Redesigning a minibinder against a DUF2442 protein

The starting design is a 93-residue minibinder that rests two helices and several loop residues against its target, a DUF2442 domain-containing protein from Coriobacteriia. Nothing here was measured: structures and outcomes alike are computed predictions.

Target sequence: MEFEYVPAVVQAVAGPNKTVFAYFSDGKITQIDIKPKISRGGVFAALEDDSFFANALTVLNGTVAWDVSGHFDPSNCIDVDPYVVYEAPIAADPLVDAAA

Starting binder sequence: SKKKKKLIKLSILALKEAVEDENKVPESIVFIGARFVLVNGTEEEKEEIRKLLSMLDKEGIGLKLYNISEDYLIEKLSHVNNKYIKEEIKKLQ

Structure prediction before any mutation:
């Protein structure tokens, strides 16, 4: 069985219903549902807050992340296993229809 | 190799840190380190990671295995908030 490398996330955009659109360096776009992680609790419980979910969202550690410290610290963030993000359902680019 | 063996040991240490306090190590780094050991470790090292994962795997599902390059792992482990790991990683950079 061959193991392949997973590209890095280069952009993350908040979607509806606790989802995140992740743009990968190879051009793939996925939409990951964060609700299961929020329900699990622990560090992810903070994502229940809609304002934090949308406003802290960033890219750290090559993956979907939330900036806890306000300083974009890769050692101090909430993030998601990039392989799980890559395997989430493929999505169309949500920003294609974003007219000014 | 000697570099690979050190990276396996540091990855196991990072998972132990995460078991103690999940705020010390971001989830991405935990599972990247775990995958490296599950692909490259001895059976004893793999069993240790499986035990640690049983305490950390919030979703209760075995990890899908992917290749993790040593350079990628070095970069990720440099972000673990542990003085010993940071010092050892600097020697490899």

The binder's second helix lies along a charged stretch of the target. Binder E27 forms salt bridges with target K37 and R40, binder S28 hydrogen-bonds to target D79, and binder F31 and R35 meet target D81. From a binder loop, Y66 and I68 lean on target Y83, while K64 pairs with target E87. The fourth helix adds K76, against target N61, and H79, against target P74 and S75. Each step mutates the binder and is compared with the reference, the best design so far.

Step 1 combines F31L and N67L, for which predicted binding is much lower. In the reference, F31 lies against target D81, and N67 hydrogen-bonds to the backbone of target F3 while touching target F3 and Y5. Leucine has neither the flat ring of phenylalanine nor the amide of asparagine. The variant cannot be placed reliably on the target, and either loss could be responsible. The starting design remains the reference.

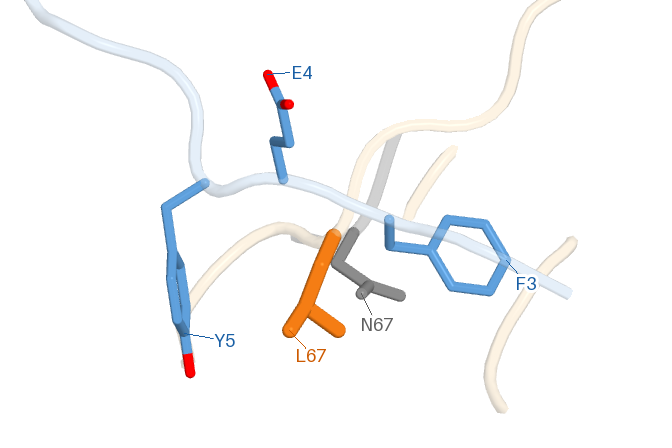
Binder N67L beside target F3, E4 and Y5, with the old side chain gray, the new one orange and target residues blue. Only one of the repeated predictions is pictured each time, with dashes for its possible hydrogen bonds; the text counts only contacts that most of the models share.

Step 2, R35K with L65S, is flagged for a possible large loss of affinity. R35 forms a salt bridge with target D81 and rests on target Y83, while L65 touches target F3. Lysine keeps the charge but lacks arginine's broad guanidinium group, and serine offers little nonpolar surface. No dependable binding arrangement emerges, and the pair is dropped.

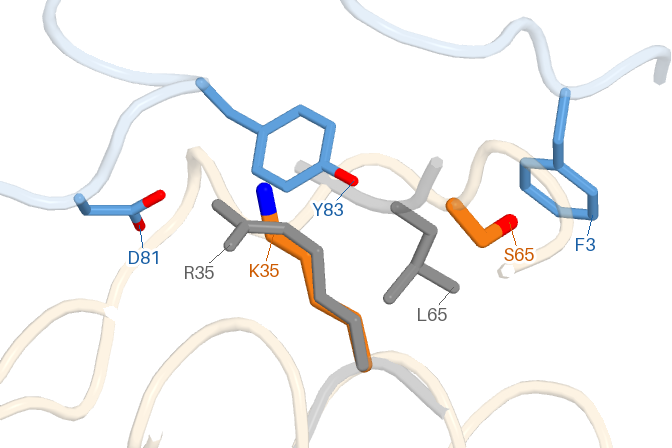
R35K and L65S, overlaid on the earlier design's pose, with target F3, D81 and Y83.

In step 3, R35N alone is expected to weaken the complex greatly. Asparagine is short and neutral, so it cannot reproduce the salt bridge to target D81, and the binder's placement again becomes uncertain. This mutation isolates position 35. Together with the lysine variant, it suggests that arginine's reach and shape may matter along with its charge. R35 stays.

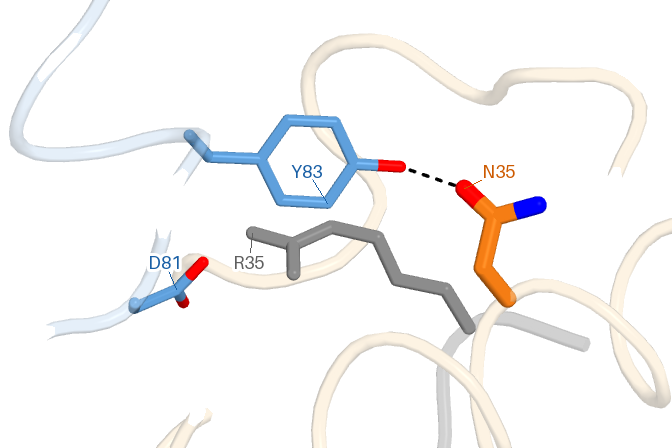
R35N with target D81 and Y83.

Step 4 tries I61E, and modelled binding rises. The isoleucine has no consistent contact with the target, whereas the glutamate just reaches target K37 and R40. Opposite charges attract without close packing, which probably explains the benefit beside this basic pair. The gain comes although binder E27 loses its bridge to target R40, and binder E22 and N67 lose their hydrogen bonds to the target backbone. I61E enters the reference.

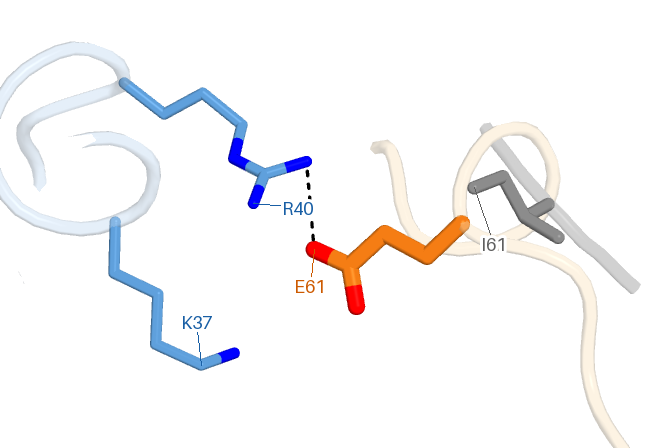
I61E with target K37 and R40.

For G33A with D71E, in step 5, predicted binding is about steady. These positions lie in the second and fourth helices, and neither holds a contact with the target before or after mutation. Adding a methyl group and lengthening an acid appear to be tolerated together, but the reference is unchanged.

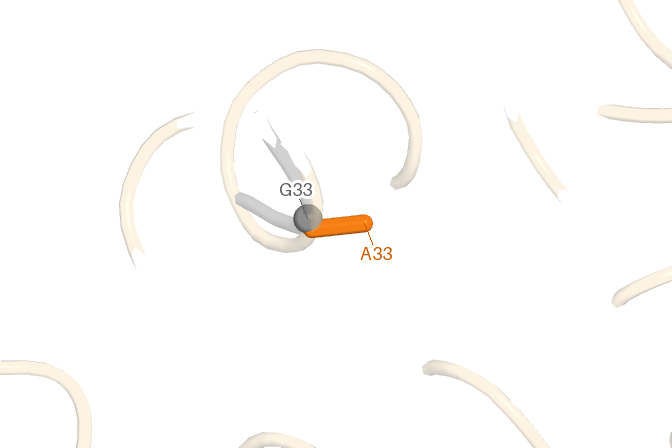
G33A, with no target residue near enough to draw.

Step 6, E27N with Y66N, points to a large predicted loss of affinity. E27 pairs with target K37, lies against target F44 and hydrogen-bonds through its backbone to target D79. Y66 touches target E4 and Y83 and hydrogen-bonds to target E87. The two asparagines remove a charge and an aromatic ring at once, and no convincing complex forms. Their separate costs are unknown, and neither is kept.

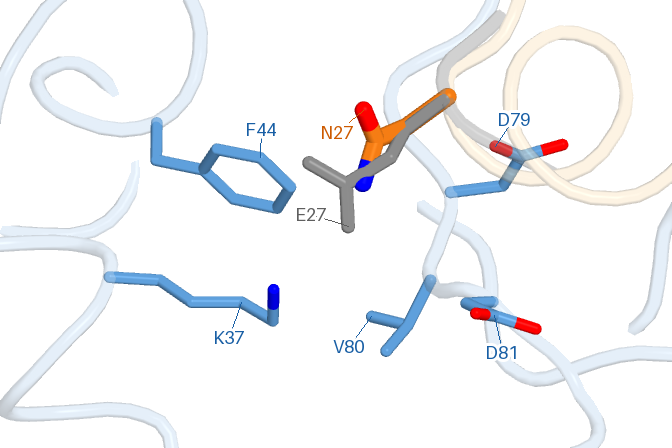
E27N, overlaid on the earlier design's pose, with target K37, F44, D79, V80 and D81.

In step 7, I68L is expected to weaken the complex. Both side chains sit against target Y83, so the contacts alone do not explain the difference. Isoleucine branches closer to the backbone than leucine and may fit the ring, or support its own loop, better. I68 is retained.

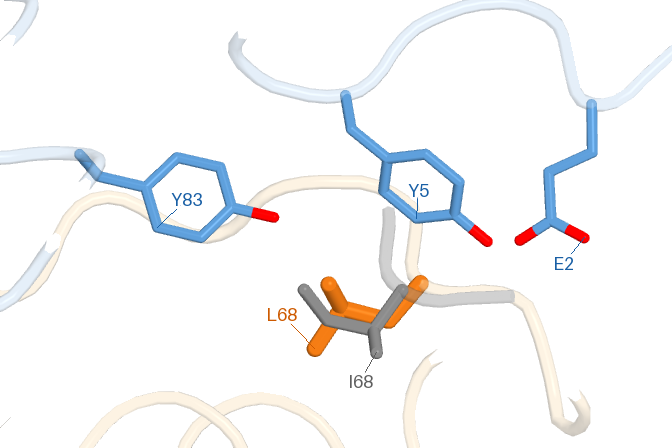
I68L with target E2, Y5 and Y83.

Step 8 tries E22F with Y66L, and computed binding drops sharply. At loop position 22, phenylalanine only grazes target G42 and V43, as glutamate does. L66 still meets target Y83 but gives up the tyrosine's contact with target E4 and its hydrogen bond to target E87. New contacts from binder N23 to target V43 and from binder E27 to target D81 do not compensate. Losing the tyrosine is a plausible cause, though E22F may contribute. Both mutations are discarded.

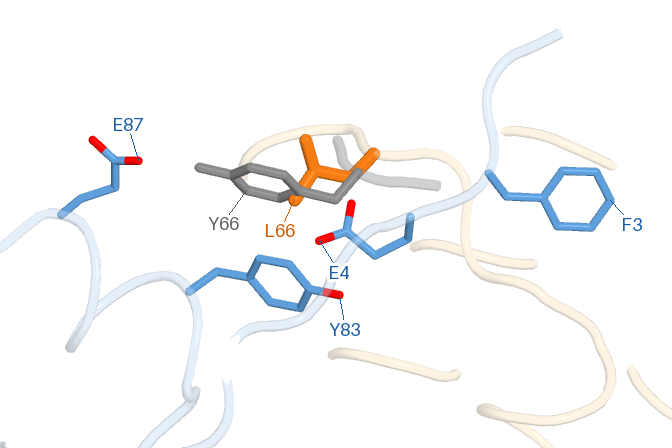
Y66L with target F3, E4, Y83 and E87.

For E22D, in step 9, predicted binding is lower. Where glutamate only brushes target G42 and V43, the shorter aspartate settles against that valine and hydrogen-bonds to its backbone. These contacts do not account for the decline, a reminder that an extra hydrogen bond need not improve a design. The reference keeps E22.

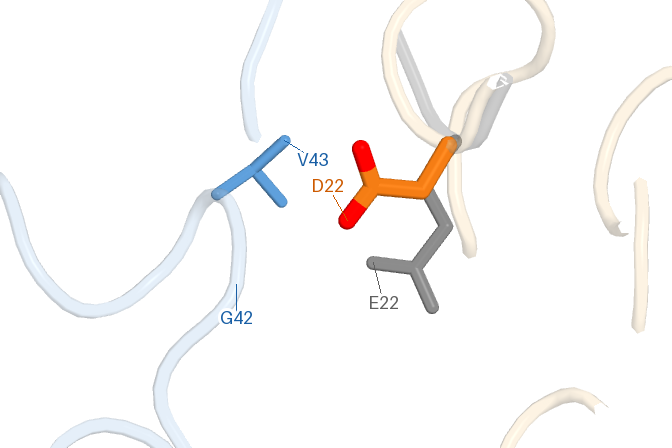
E22D with target G42 and V43.

Step 10, E22M with S28I, is flagged for a steep fall in predicted affinity. E22 is peripheral, but S28 hydrogen-bonds to target D79 through both backbone and side chain. Isoleucine removes the hydroxyl and adds nonpolar bulk that could crowd this close approach. The variant has no reliable placement in which to check that idea or to rule out E22M, and it is set aside.

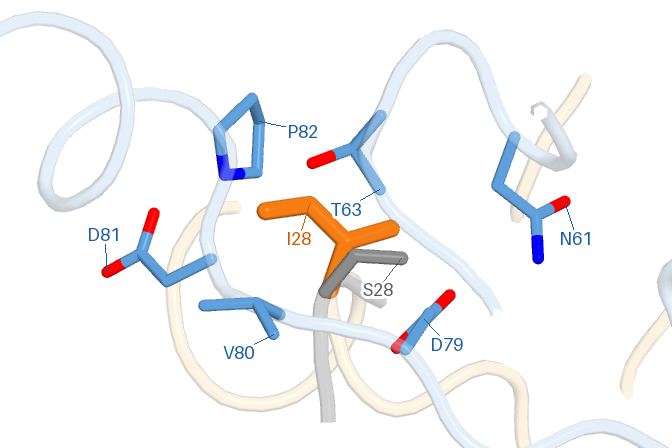
S28I, overlaid on the earlier design's pose, with target N61, T63 and D79 through P82.

In step 11, I29Y with N67H is expected to weaken the complex severely. I29, in the second helix, lightly touches target N61, and N67 rests on target F3. Both replacements bring rings that may be hard to accommodate, but the complex is too uncertain to show a cause. The reference stands.

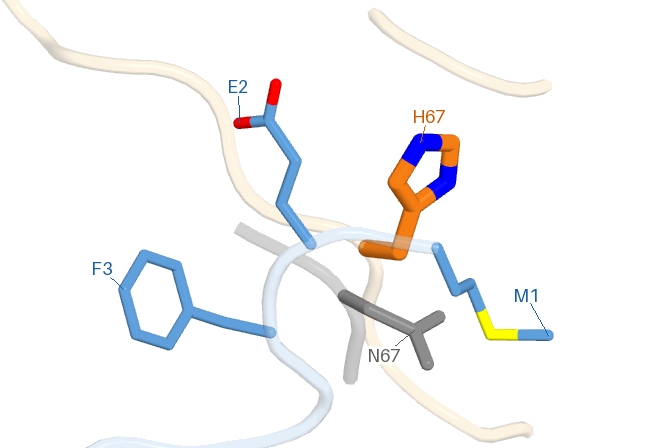
N67H with target M1, E2 and F3.

Step 12 tries K64N with S69P, and modelled binding rises. Position 64 gives up its salt bridge with target E87, and binder N67 leaves target F3. Meanwhile P69 lies against target E4, where serine has no lasting contact. Proline also restricts the backbone and may hold the loop in a useful shape, although neither mutation is tested alone. Both join I61E in the reference.

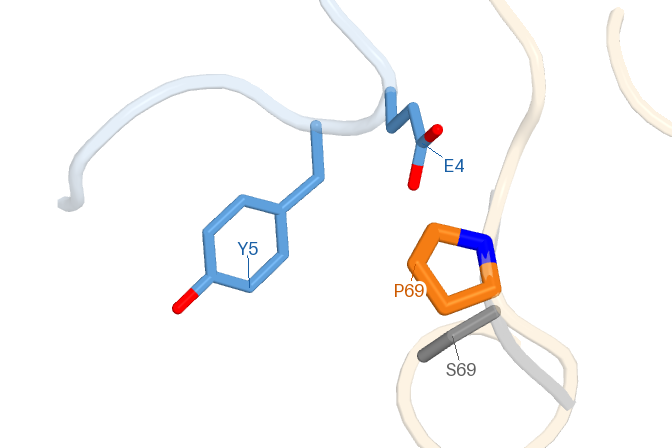
S69P with target E4 and Y5.

For N23I with Y66D, in step 13, predicted binding is far lower. N23 skims target V43 and S75, and isoleucine makes fuller contact, with target V43 and F44. However, D66 loses the tyrosine's hold on target Y83 and brings a negative charge toward an acidic region. The binder shifts, gaining contacts through E27 and I32 but losing those of I68 with target Y83, K76 with target N61 and H79 with target P74. Charge repulsion may contribute to the move. Neither mutation is kept.

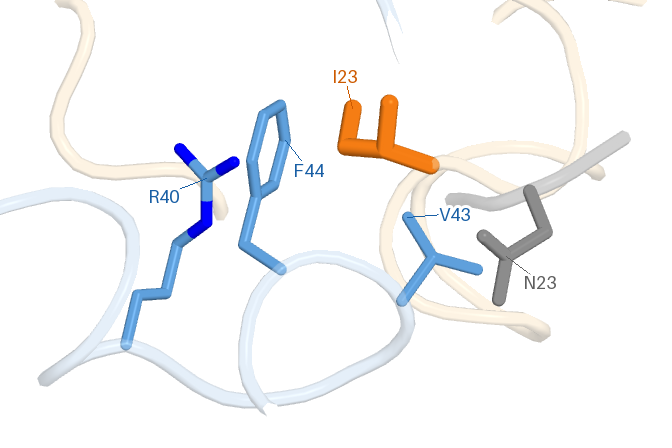
N23I, with the old binder overlaid on the new pose, beside target R40, V43 and F44.

Step 14, I68Q, carries a large predicted loss of affinity. Glutamine stays against target Y83 and adds a hydrogen bond to it. Binder E61 also gains salt bridges to target K37 and R40, and binder N64 a hydrogen bond to target E87, so the contacts give no reason for the loss. Since leucine also falls short here, the position seems to favor isoleucine's particular nonpolar shape. I68 stays.

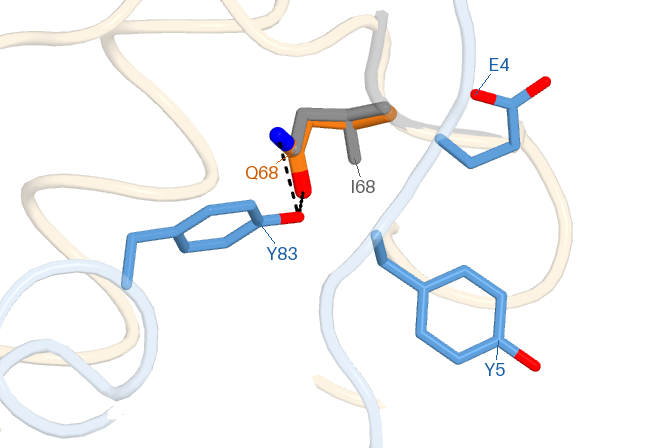
I68Q with target E4, Y5 and Y83.

In step 15, E27S with I29V is expected to leave the complex much weaker. Serine lacks the charge that pairs E27 with target K37 and most of the chain that covers target F44. Valine trims a residue in only glancing contact with target N61. E27S is therefore the likelier cause, but it is not isolated, and the variant has no trustworthy position on the target. The pair is rejected.

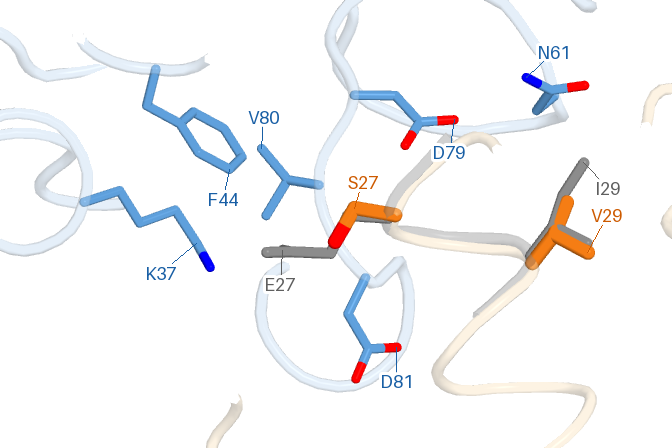
E27S and I29V, overlaid on the earlier design's pose, with target K37, F44, N61 and D79 through D81.

Step 16 tries E27D with P69E, and computed binding drops steeply. The binder shifts, and D27 keeps none of the glutamate's contacts with target K37, F44 and D79. E69 loses the proline's contact with target E4, and binder Y72 leaves target Y5. Aspartate may be too short despite its matching charge, and E69 may be repelled by target E4. The reference is unchanged.

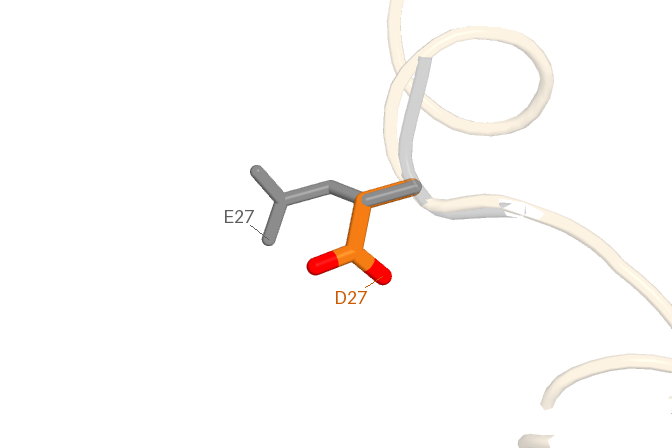
E27D, with the old binder overlaid on the new pose and no target residue near enough to draw.

For V30I with D71E, in step 17, predicted binding is higher. Neither helical position touches the target consistently, before or after. Elsewhere, binder N64 gains a hydrogen bond to target E87, binder P69 reaches target V6, and binder Y72 moves from target Y5 to V6. The effect appears indirect, perhaps through altered packing within the binder. D71E brings no gain alongside G33A, which hints at V30I, but that comparison involves a different partner and reference. Both mutations are kept.

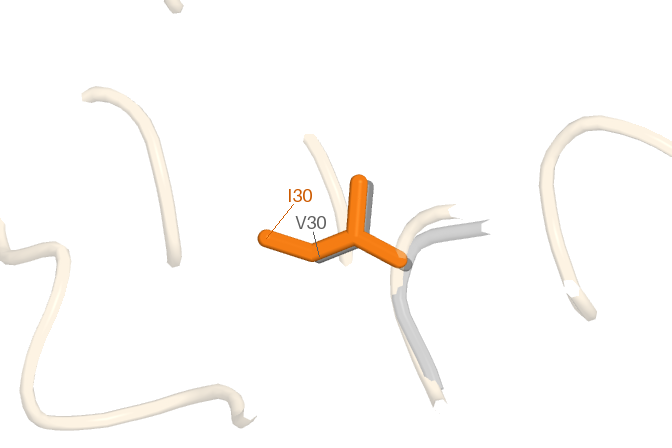
V30I, with no target residue near enough to draw.

The best design thus carries V30I, I61E, K64N, S69P and D71E. It is predicted to bind far better than the starting design, and its interface is modelled with confidence.

Final binder sequence: SKKKKKLIKLSILALKEAVEDENKVPESIIFIGARFVLVNGTEEEKEEIRKLLSMLDKEGEGLNLYNIPEEYLIEKLSHVNNKYIKEEIKKLQ

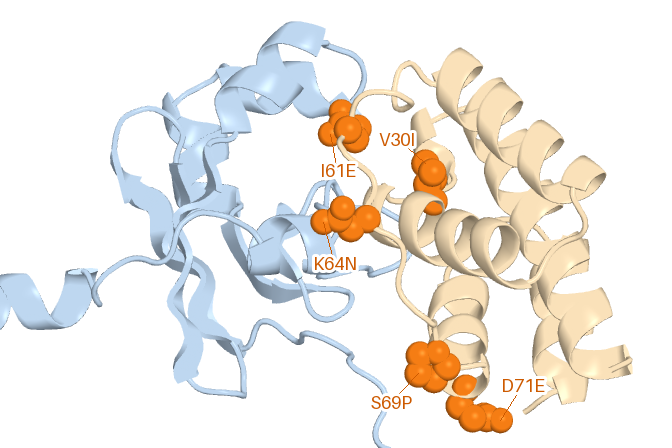
The whole final complex, with the target pale blue, the binder pale orange and side chains that differ from the start as orange spheres.

The predictions favor a binder that matches this target's charges with side chains of suitable length. Glutamates at binder positions 27 and 61 serve the basic patch: both pair with target K37, E61 also pairs with target R40, and E27 covers target F44. Arginine at 35 suits target D81 and Y83. A small hydrogen-bonding serine at 28 appears to suit target D79, although the evidence at 27 and 28 comes only from paired mutations.

Around target Y83, the predictions favor isoleucine at binder position 68 and, again judging from pairs, tyrosine at 66, which also hydrogen-bonds to target E87. Proline at 69, introduced with asparagine at 64, extends the interface over target E4 and V6. Binder K76 and H79 supply further contacts whose importance is untested.

The changes to avoid, on these predictions, are shortening or neutralizing E27 and R35, adding bulk at 28, removing the ring at 66 and placing acids at 66 or 69 near the target's own. Even conservative swaps such as I68L and E22D lower expected binding, and an added hydrogen bond is not enough to justify a mutation.